Target, a T9SS type A sorting domain-containing protein from Flavobacteriaceae: MKILYLTAFLLVSLWSYGQEKPTAETGPSQEIPNFKLYPNPAYSDVVYITSDYNDTKIITVYDVLGEVVLRDRISTNSLNISRLVPGVYVLQVKERHKSMTRKLVVK

Starting antibody Fv: VH: EVQLQQSGAELVRPGALVKLSCKASGFDIYSQWLHWVKQRPEQGLELIGWILALFDMLIYDPKFQDKASITADTSSNTAYLQLSSLTSEDTAVYYCARSEGDDFAYWGQGTTLTVSS VL: DIKMTQSPSSMSASLGESVTITCKASRDDVMGLSWYQQKPWKSPKTLIYYNSETADGVPSRFSGSGSGQDYSLTISSLESDDTATYYCLQQFLRGSTFGSGTKLELK

Folding the sequences together gives this model.
């Protein structure tokens, strides 16, 4: 049991280690232009989500079990993540009917 | 253009196993939530389960835990729903859908499964 | 257990009328509620998500409202094209559940 937890922890750590999906020249039409999420890893209660639109965004954050742990509408580009414990999350952003998915690491 | 193309209608006997497919185009299923939904005649929509390949996440509604098996093949950009030990209660239309939070923004056309002796 | 009470189960209304369909959650931890329209032999179509956000291409006569446990879809100025079955989808911390549906017919 302890060995299984250690193995799972190492795999999660590898997943957060600077991994990027290859960029295709013909990316999906629903990609949000110049999308940025920072800081990542996050060390405090706030992260910033910016784009060329810088418009109202609907945020959905899932934990590693696939449960939604945060939903928010933001218009100021800042997302309050104070309710998230340290861990790895999936963050989905919807802006002007387009979407982006990112890994969010909270420390 | 985002599209989900599902496999054709199936007519199978009780006790059989069936594997339904959902091929995506216009996006990479690797980084998107895909849900499977069941709709029986004159009944509502029931969530079966959902998958996110990026994190190897696979969740089933408890009612389908022993009935359904969901997989994804990212190389062919196709998700699958396998249903086992079929009974007449499994006669339904099955949808795949891409979700963004509570917005099931893109749906497949549905696959009709008929379980008949 | 999580339960969604969608009402009415069916209704008839005249062109130009305004109708309201409701969904009531058994719990107050709803992370978002969405509304779908489904016509015979067609896939469902999103109308409203995150309680009140209008989906792309949806006419403004469709509006969603609500919070906590009580949510509604209002269709103002009914048109013949609005004949369909309507479903809510409730997103909780631990899963999602569709309402039982409301069949809307025009007189």
């Amino acid at each position: 049991m302890k060995i299984l937890y250690l193995t799972a922890f190492l795999l999660v750590s590898l997943w957060s280690y600077g991994q990027e999906k290859p960029t295709a020249e013909t990316g999906p039409s629903q990609e949000i232009p110049n999308f940025k999420l920072y800081p990542n890893p996050a060390y405090s209660d706030v992260v910033y989500i910016t784009s060329d639109y810088n418009d109202t965004k609907i945020i959905t954050v899932y934990d590693v079990l696939g449960e939604v742990v945060l939903r928010d509408r933001i218009s100021t580009n800042s997302l309050n993540i104070s309710r998230l414990v340290p861990g790895v999350y999936v963050l989905q952003v919807k802006e002007r009917h387009k979407s982006m998915t990112r890994k969010l690491v909270v420390k | 253009e985002v599209q989900l193309q599902q496999s054709g209608a199936e007519l199978v006997r009780p006790g059989a196993l069936v594997k339904l497919s959902c091929k995506a185009s216009g996006f990479d299923i690797y980084s998107q939530w895909l849900h499977w939904v069941k709709q029986r005649p004159e009944q509502g929509l029931e969530l079966i389960g959902w998958i996110l390949a990026l994190f190897d996440m696979l969740i089933y509604d408890p009612k389908f835990q022993d009935k359904a098996s969901i997989t994804a093949d990212t190389s062919s950009n196709t998700a699958y729903l396998q249903l086992s030990s079929l009974t007449s209660e499994d006669t339904a239309v099955y949808y795949c859908a891409r979700s963004e939070g509570d917005d099931f923004a893109y749906w497949g056309q549905g696959t009709t499964l008929t379980v008949s002796s | 257990d999580i339960k969604m009470t969608q009402s009415p189960s069916s209704m008839s209304a005249s062109l130009g009328e305004s109708v309201t369909i409701t969904c009531k959650a058994s719990r107050d931890d709803v992370m978002g509620l969405s509304w779908y329209q489904q016509k015979p032999w067609k896939s469902p179509k999103t109308l409203i998500y995150y309680n009140s956000e209008t989906a792309d291409g949806v006419p403004s006569r469709f509006s969603g409202s609500g919070s906590g446990q009580d949510y509604s879809l209002t269709i103002s100025s009914l048109e013949s094209d609005d004949t369909a079955t309507y479903y809510c989808l409730q997103q909780f911390l631990r899963g999602s559940t569709f309402g039982s549906g409301t069949k809307l017919e025009l007189k």

The site spanned target strands bearing Ile58, Tyr62, Arg71, Arg73, Val90, Gln92, Lys94 and Ser99 to Lys103, with loops including Asp63 to Val68 and His97. Binder residues are marked HC (heavy chain) or LC (light chain) and numbered sequentially along each chain; unmarked residues are the target's. All structures and outcomes were computed, not measured.

Candidate 1, with HC Glu100His, LC Tyr50Ala and LC Asp56Gln, was predicted to perform worse than the starting design. In CDR-H3, histidine packed against the target but gave up the glutamate's salt bridge to Lys94. In CDR-L2, alanine scarcely reached the Ile58 and Arg71 surface that tyrosine had covered, while glutamine stayed against His97. Either loss could have contributed.

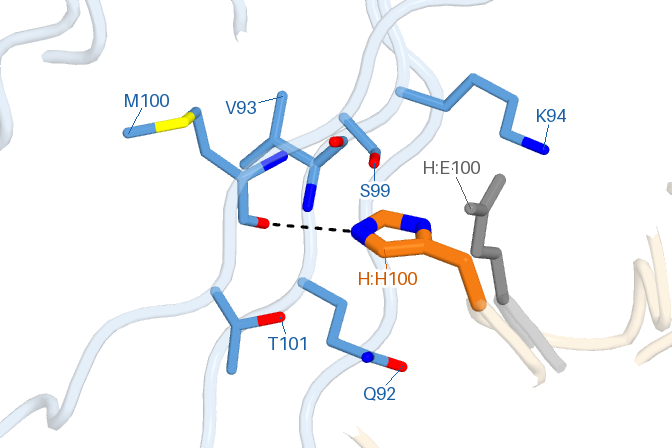
HC Glu100His near target Gln92, Lys94 and Ser99, with the old side chain gray, the new one orange and target residues blue. These views use one predicted model apiece and draw its polar contacts as dashes; the text follows the consensus of the predictions, so the two can differ.

Introducing HC Phe27Gly and HC Ala105Ile in candidate 2 gave looser predicted binding. Neither position, in CDR-H1 and CDR-H3 respectively, had more than grazed the target. The pose nevertheless shifted, and the salt bridge from HC Asp102 to Arg71 broke. The phenylalanine may have supported its own loop.

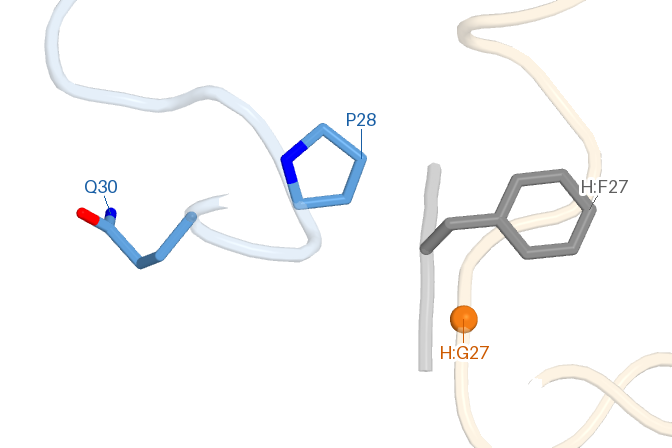
HC Phe27Gly with target Pro28 and Gln30.

HC Gln32Arg and HC Trp33Phe, both in CDR-H1, rendered candidate 3 far more potent in predicted binding. Where glutamine had made only glancing contact, the longer arginine hydrogen-bonded to the backbone and side chain of Ser99. In a shifted pose, phenylalanine extended tryptophan's packing on Tyr62 to Val90 and Gln92, suggesting that a smaller ring sat better there. Both edits were carried forward.

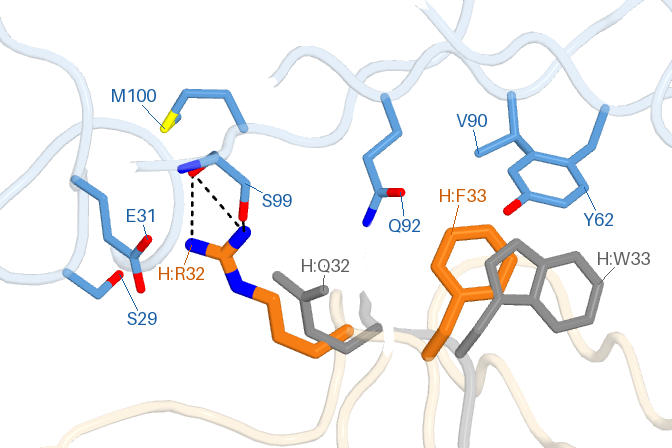
HC Gln32Arg and HC Trp33Phe with target Glu31, Tyr62, Val90, Gln92 and Ser99.

With HC Ser99Val, LC Tyr50Phe and LC Phe92Arg, the predicted affinity of candidate 4 improved. The CDR-H3 valine kept the backbone hydrogen bond to Gln92, and the CDR-L2 ring still covered Ile58 and Arg71 to Arg73 without its hydroxyl. LC position 92, in CDR-L3, remained marginal, but nearby LC Leu93 gained a backbone hydrogen bond with Val68 and LC Arg94 a salt bridge to Glu67. The benefit may therefore have been indirect. All three edits joined the running best.

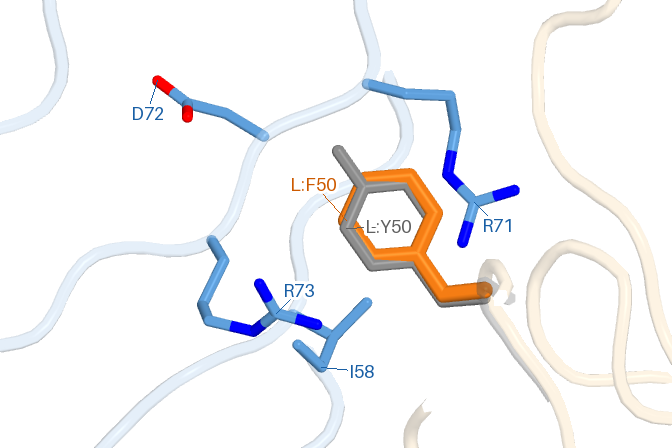
LC Tyr50Phe with target Ile58, Arg71, Asp72 and Arg73.

Candidate 5, carrying HC Glu100Asp and LC Glu53Asp, was predicted to perform worse than the running best. Each edit shortened an acid by one carbon. HC Asp100 escaped the like charge of Glu31 but lost the Lys94 salt bridge. In CDR-L2, LC Asp53 still paired with Arg73 but no longer packed on it or on Ile58. Reach apparently mattered as well as charge.

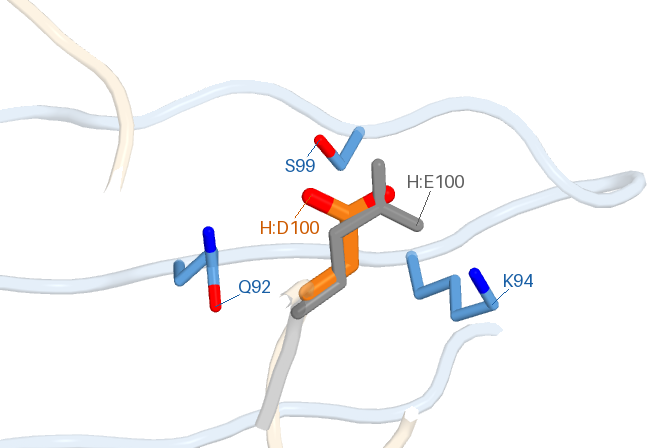
HC Glu100Asp near target Gln92, Lys94 and Ser99, with the old binder laid onto the new pose.

Introducing HC Gly101Tyr and LC Arg94Glu in candidate 6 loosened predicted binding greatly. No reliable pose emerged, so new contacts could not be assigned. The CDR-H3 glycine had been close enough to bond to Gln92 through its backbone, possibly leaving no room for a ring. The charge reversal in CDR-L3 also replaced the partner of Glu67 with another acid.

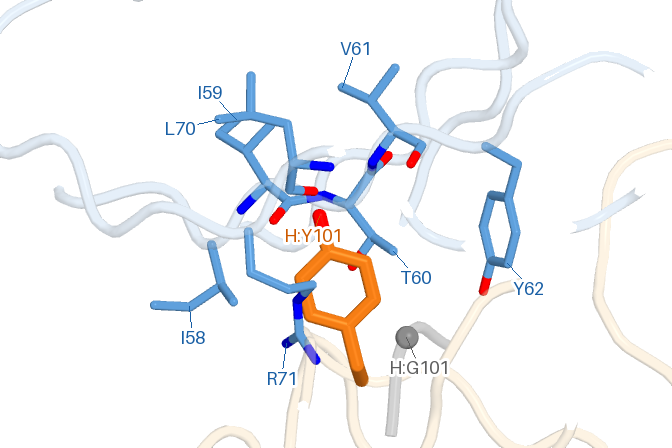
HC Gly101Tyr laid onto the earlier design's pose, near target Ile58, Thr60, Tyr62 and Arg71.

HC Phe33Ser, LC Phe50Lys and LC Leu93Ile rendered candidate 7 far less potent in predicted binding. Its pose was also uncertain. Two packing rings had been removed, a positive charge introduced near Arg71 and Arg73, and a β-branched residue placed where CDR-L3 bonded to the Val68 backbone. These effects could not be separated.

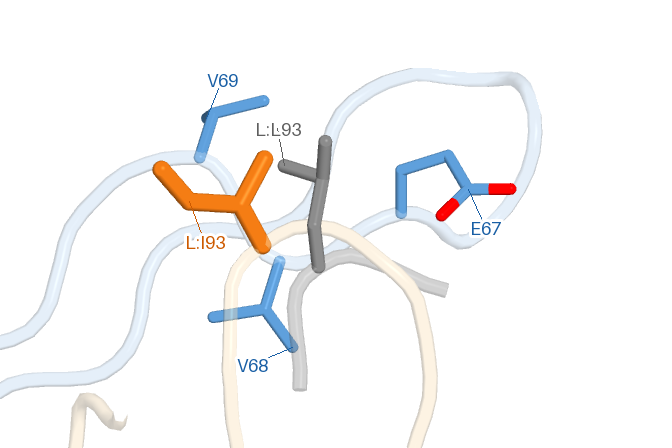
LC Leu93Ile laid onto the earlier design's pose, beside target Glu67, Val68 and Val69.

With HC Leu54Ala and LC Tyr49Ile, the predicted affinity of candidate 8 was severely compromised. The CDR-H2 alanine lost a faint contact with Thr101. The framework tyrosine had packed on Ile58 and Lys94, whereas isoleucine reached only Ile58, and neighboring LC Phe50 lost its own Ile58 contact. The tyrosine may have both covered the lysine's aliphatic stem and positioned the adjacent ring.

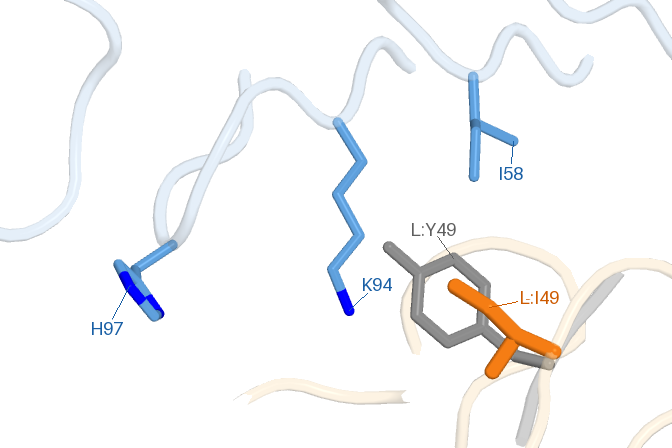
LC Tyr49Ile with target Ile58, Lys94 and His97.

Candidate 9, with HC Ile59Asn and LC Gln91Glu, was predicted to bind less well than the running best. The CDR-H2 position only brushed Leu65 and Gly66 in either form. In CDR-L3, glutamate turned a hydrogen bond to Arg71 into a salt bridge, but the LC Leu93 backbone bond to Val68 disappeared. With HC Asp102 already pairing with Arg71, a second acid may not have repaid its desolvation.

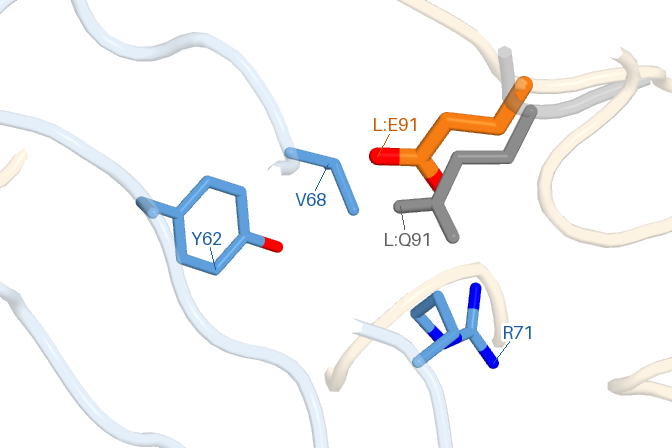
LC Gln91Glu near target Tyr62, Val68 and Arg71, with the old binder laid onto the new pose.

Introducing HC Asp28Glu and LC Arg94Asp in candidate 10 left predicted binding about steady, and neither was kept. The CDR-H1 position lost only a faint contact with Pro28. LC Asp94 gave up the Glu67 salt bridge, while LC Leu93 gained packing on Glu67 and Val69. That bridge thus seemed dispensable, making HC Tyr101 the likelier problem in candidate 6.

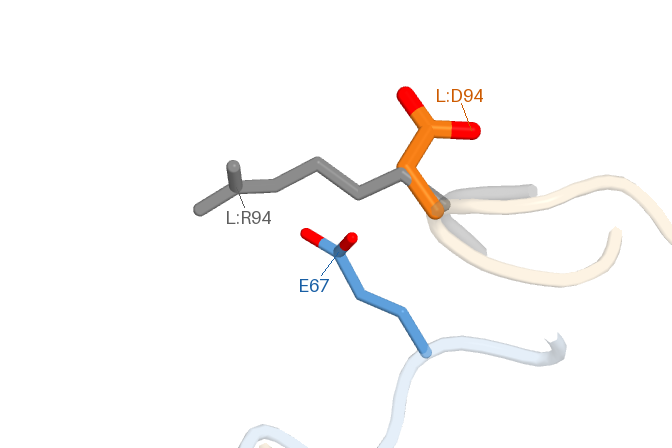
LC Arg94Asp with target Glu67.

HC Asp28Ser and HC Gly101Val rendered candidate 11 less potent in predicted binding. The serine remained peripheral. Valine kept the Gln92 backbone bond and added packing on Ile58, Thr60 and Lys94, but LC Met31 lost its packing on Arg71 and LC Leu93 its bond to Val68. Bulk at HC position 101 may have displaced the light chain.

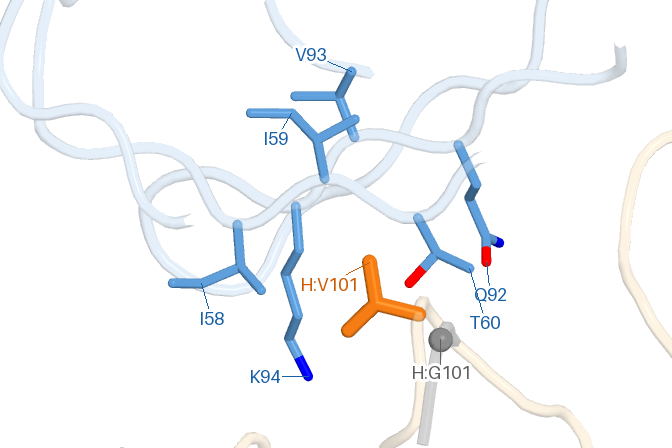
HC Gly101Val near target Ile58, Thr60, Gln92 and Lys94, with the old binder laid onto the new pose.

With HC Leu52Lys and LC Asp56His, the predicted affinity of candidate 12 was compromised. Histidine kept the CDR-L2 contact with His97. In CDR-H2, lysine abandoned the leucine's packing on Val90 for a salt bridge to Glu25 and a hydrogen bond to Thr101, while HC Ser31 lost its backbone bond to Thr101. The new polar contacts were probably a poor exchange for nonpolar cover.

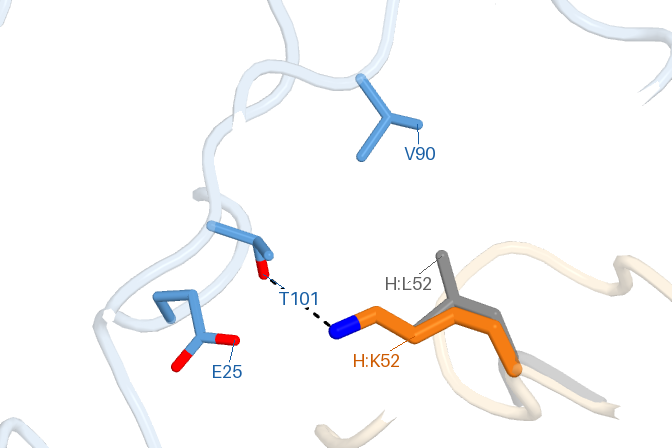
HC Leu52Lys with target Glu25, Val90 and Thr101.

Candidate 13, combining HC Asp28Gly, HC Phe33Tyr and HC Trp50Phe, was predicted to perform worse than the running best. The glycine stayed at the margin. Tyrosine retained Tyr62 and Gln92 but lost Val90, perhaps because its hydroxyl suited that nonpolar surface poorly. In CDR-H2, phenylalanine only grazed Gly66, against which the larger tryptophan had packed.

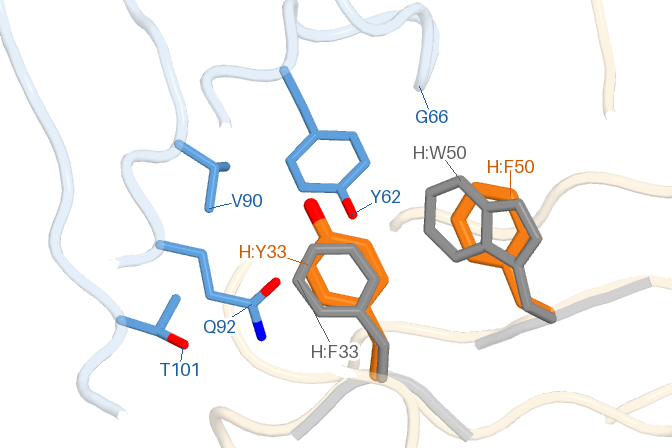
HC Phe33Tyr and HC Trp50Phe with target Tyr62, Gly66, Val90 and Gln92.

Introducing HC Ser31Gly and LC Asp56Glu in candidate 14 produced essentially unchanged predicted binding, and the running best stood. The CDR-H1 bond to Thr101 used the backbone and so survived removal of the side chain. Glutamate rested against His97 as aspartate had.

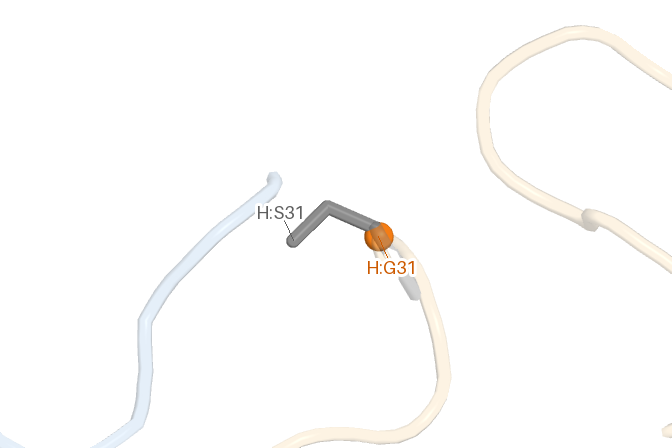
HC Ser31Gly, with no target residue close enough to be drawn.

HC Phe55Trp and HC Arg98Lys rendered candidate 15 less potent in predicted binding. In CDR-H2, tryptophan extended the packing on Val90 and Lys103 to Thr101 and Arg102. In CDR-H3, lysine traded the arginine's Glu31 salt bridge and Ser99 hydrogen bond for a hydrogen bond to Gln30, and HC Glu100 also released Ser99. Disruption of this polar network may have outweighed the added packing.

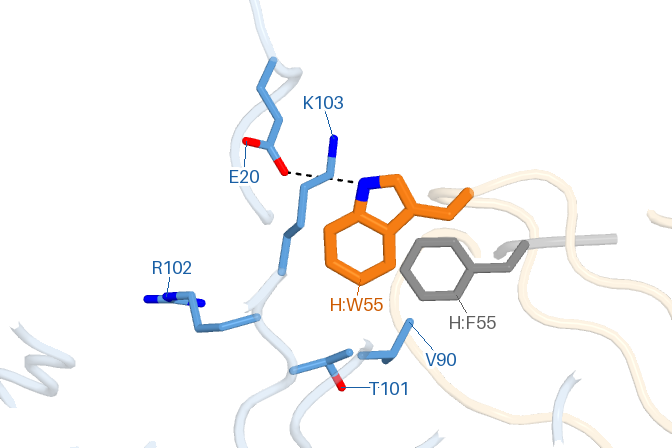
HC Phe55Trp with target Val90, Thr101, Arg102 and Lys103.

With HC Phe55Ile and LC Ala55Gly, the predicted affinity of candidate 16 improved. Isoleucine kept Val90 and Lys103 and added Val64, suggesting that a compact branched chain fitted these valines well. The CDR-L2 position remained at the fringe of His97, although LC Met31 gained a backbone bond to Arg71. Neither edit was isolated, and both were carried forward.

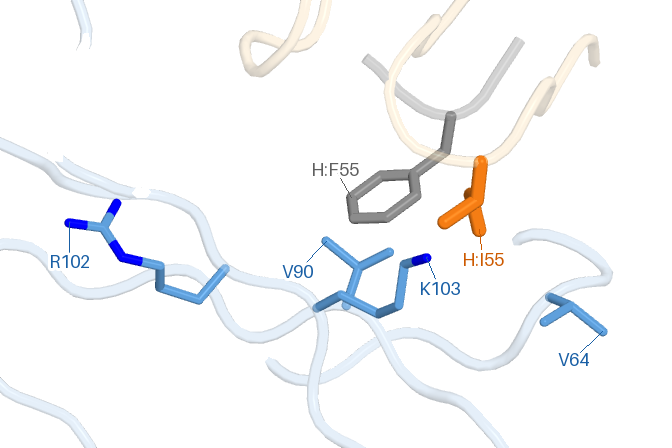
HC Phe55Ile with target Val64, Val90, Arg102 and Lys103.

Candidate 17, with HC Ser31Asp, HC Asp102Gln and LC Asp56Glu, was predicted to perform worse than the running best. HC Asp31 kept the Thr101 bond and added one to Ser29, and LC Glu56 stayed against His97. In CDR-H3, glutamine packed on Val68 but reduced the Arg71 salt bridge to a hydrogen bond. Hydrogen bonds from LC Gln91 to Arg71 and HC Arg32 to Ser99 were also lost. Neutralizing the acid was a plausible cause.

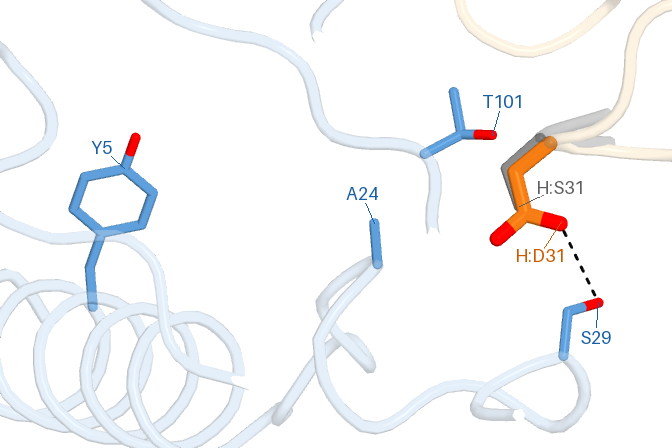
HC Ser31Asp with target Ala24, Ser29 and Thr101.

The overall best was candidate 16, predicted to bind far better than the start, with a confidently modelled interface. It carried HC Gln32Arg, Trp33Phe, Phe55Ile and Ser99Val, and LC Tyr50Phe, Ala55Gly and Phe92Arg.

Final sequence: VH: EVQLQQSGAELVRPGALVKLSCKASGFDIYSRFLHWVKQRPEQGLELIGWILALIDMLIYDPKFQDKASITADTSSNTAYLQLSSLTSEDTAVYYCARVEGDDFAYWGQGTTLTVSS VL: DIKMTQSPSSMSASLGESVTITCKASRDDVMGLSWYQQKPWKSPKTLIYFNSETGDGVPSRFSGSGSGQDYSLTISSLESDDTATYYCLQQRLRGSTFGSGTKLELK

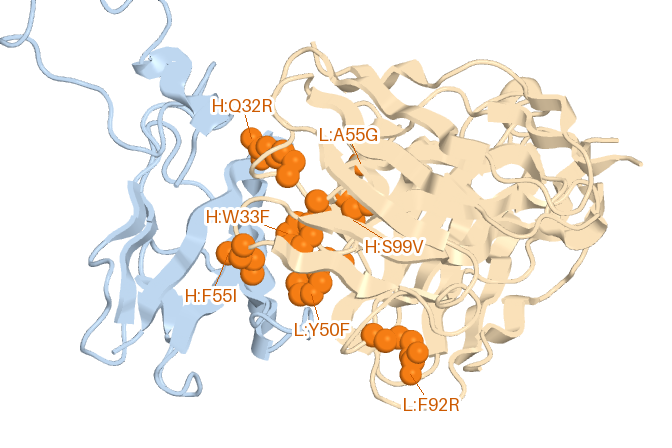
The final complex, with the target pale blue, the binder pale orange and side chains differing from the start as orange spheres.

Although edits were never tested singly, the predictions favored nonpolar cover of Tyr62, Val64 and Val90 by HC Phe33, Leu52 and Ile55, and aromatic rings at LC positions 49 and 50 beside Lys94 and Ile58. They favored arginines at HC positions 32 and 98 near Glu31 and Ser99, and acids facing the target's basic residues: HC Glu100 and Asp103 at Lys94, HC Asp102 at Arg71, and LC Glu53 at Arg73. Glycine was preferred at HC position 101, and the LC Leu93 backbone bond to Val68 was often missing from weaker candidates. HC positions 28 and 31 and LC positions 56 and 94 tolerated some substitution. The predictions argued against shortening or neutralizing the acids at HC positions 100 and 102, removing the packing rings, putting polar groups against Val90, and adding bulk at HC position 101.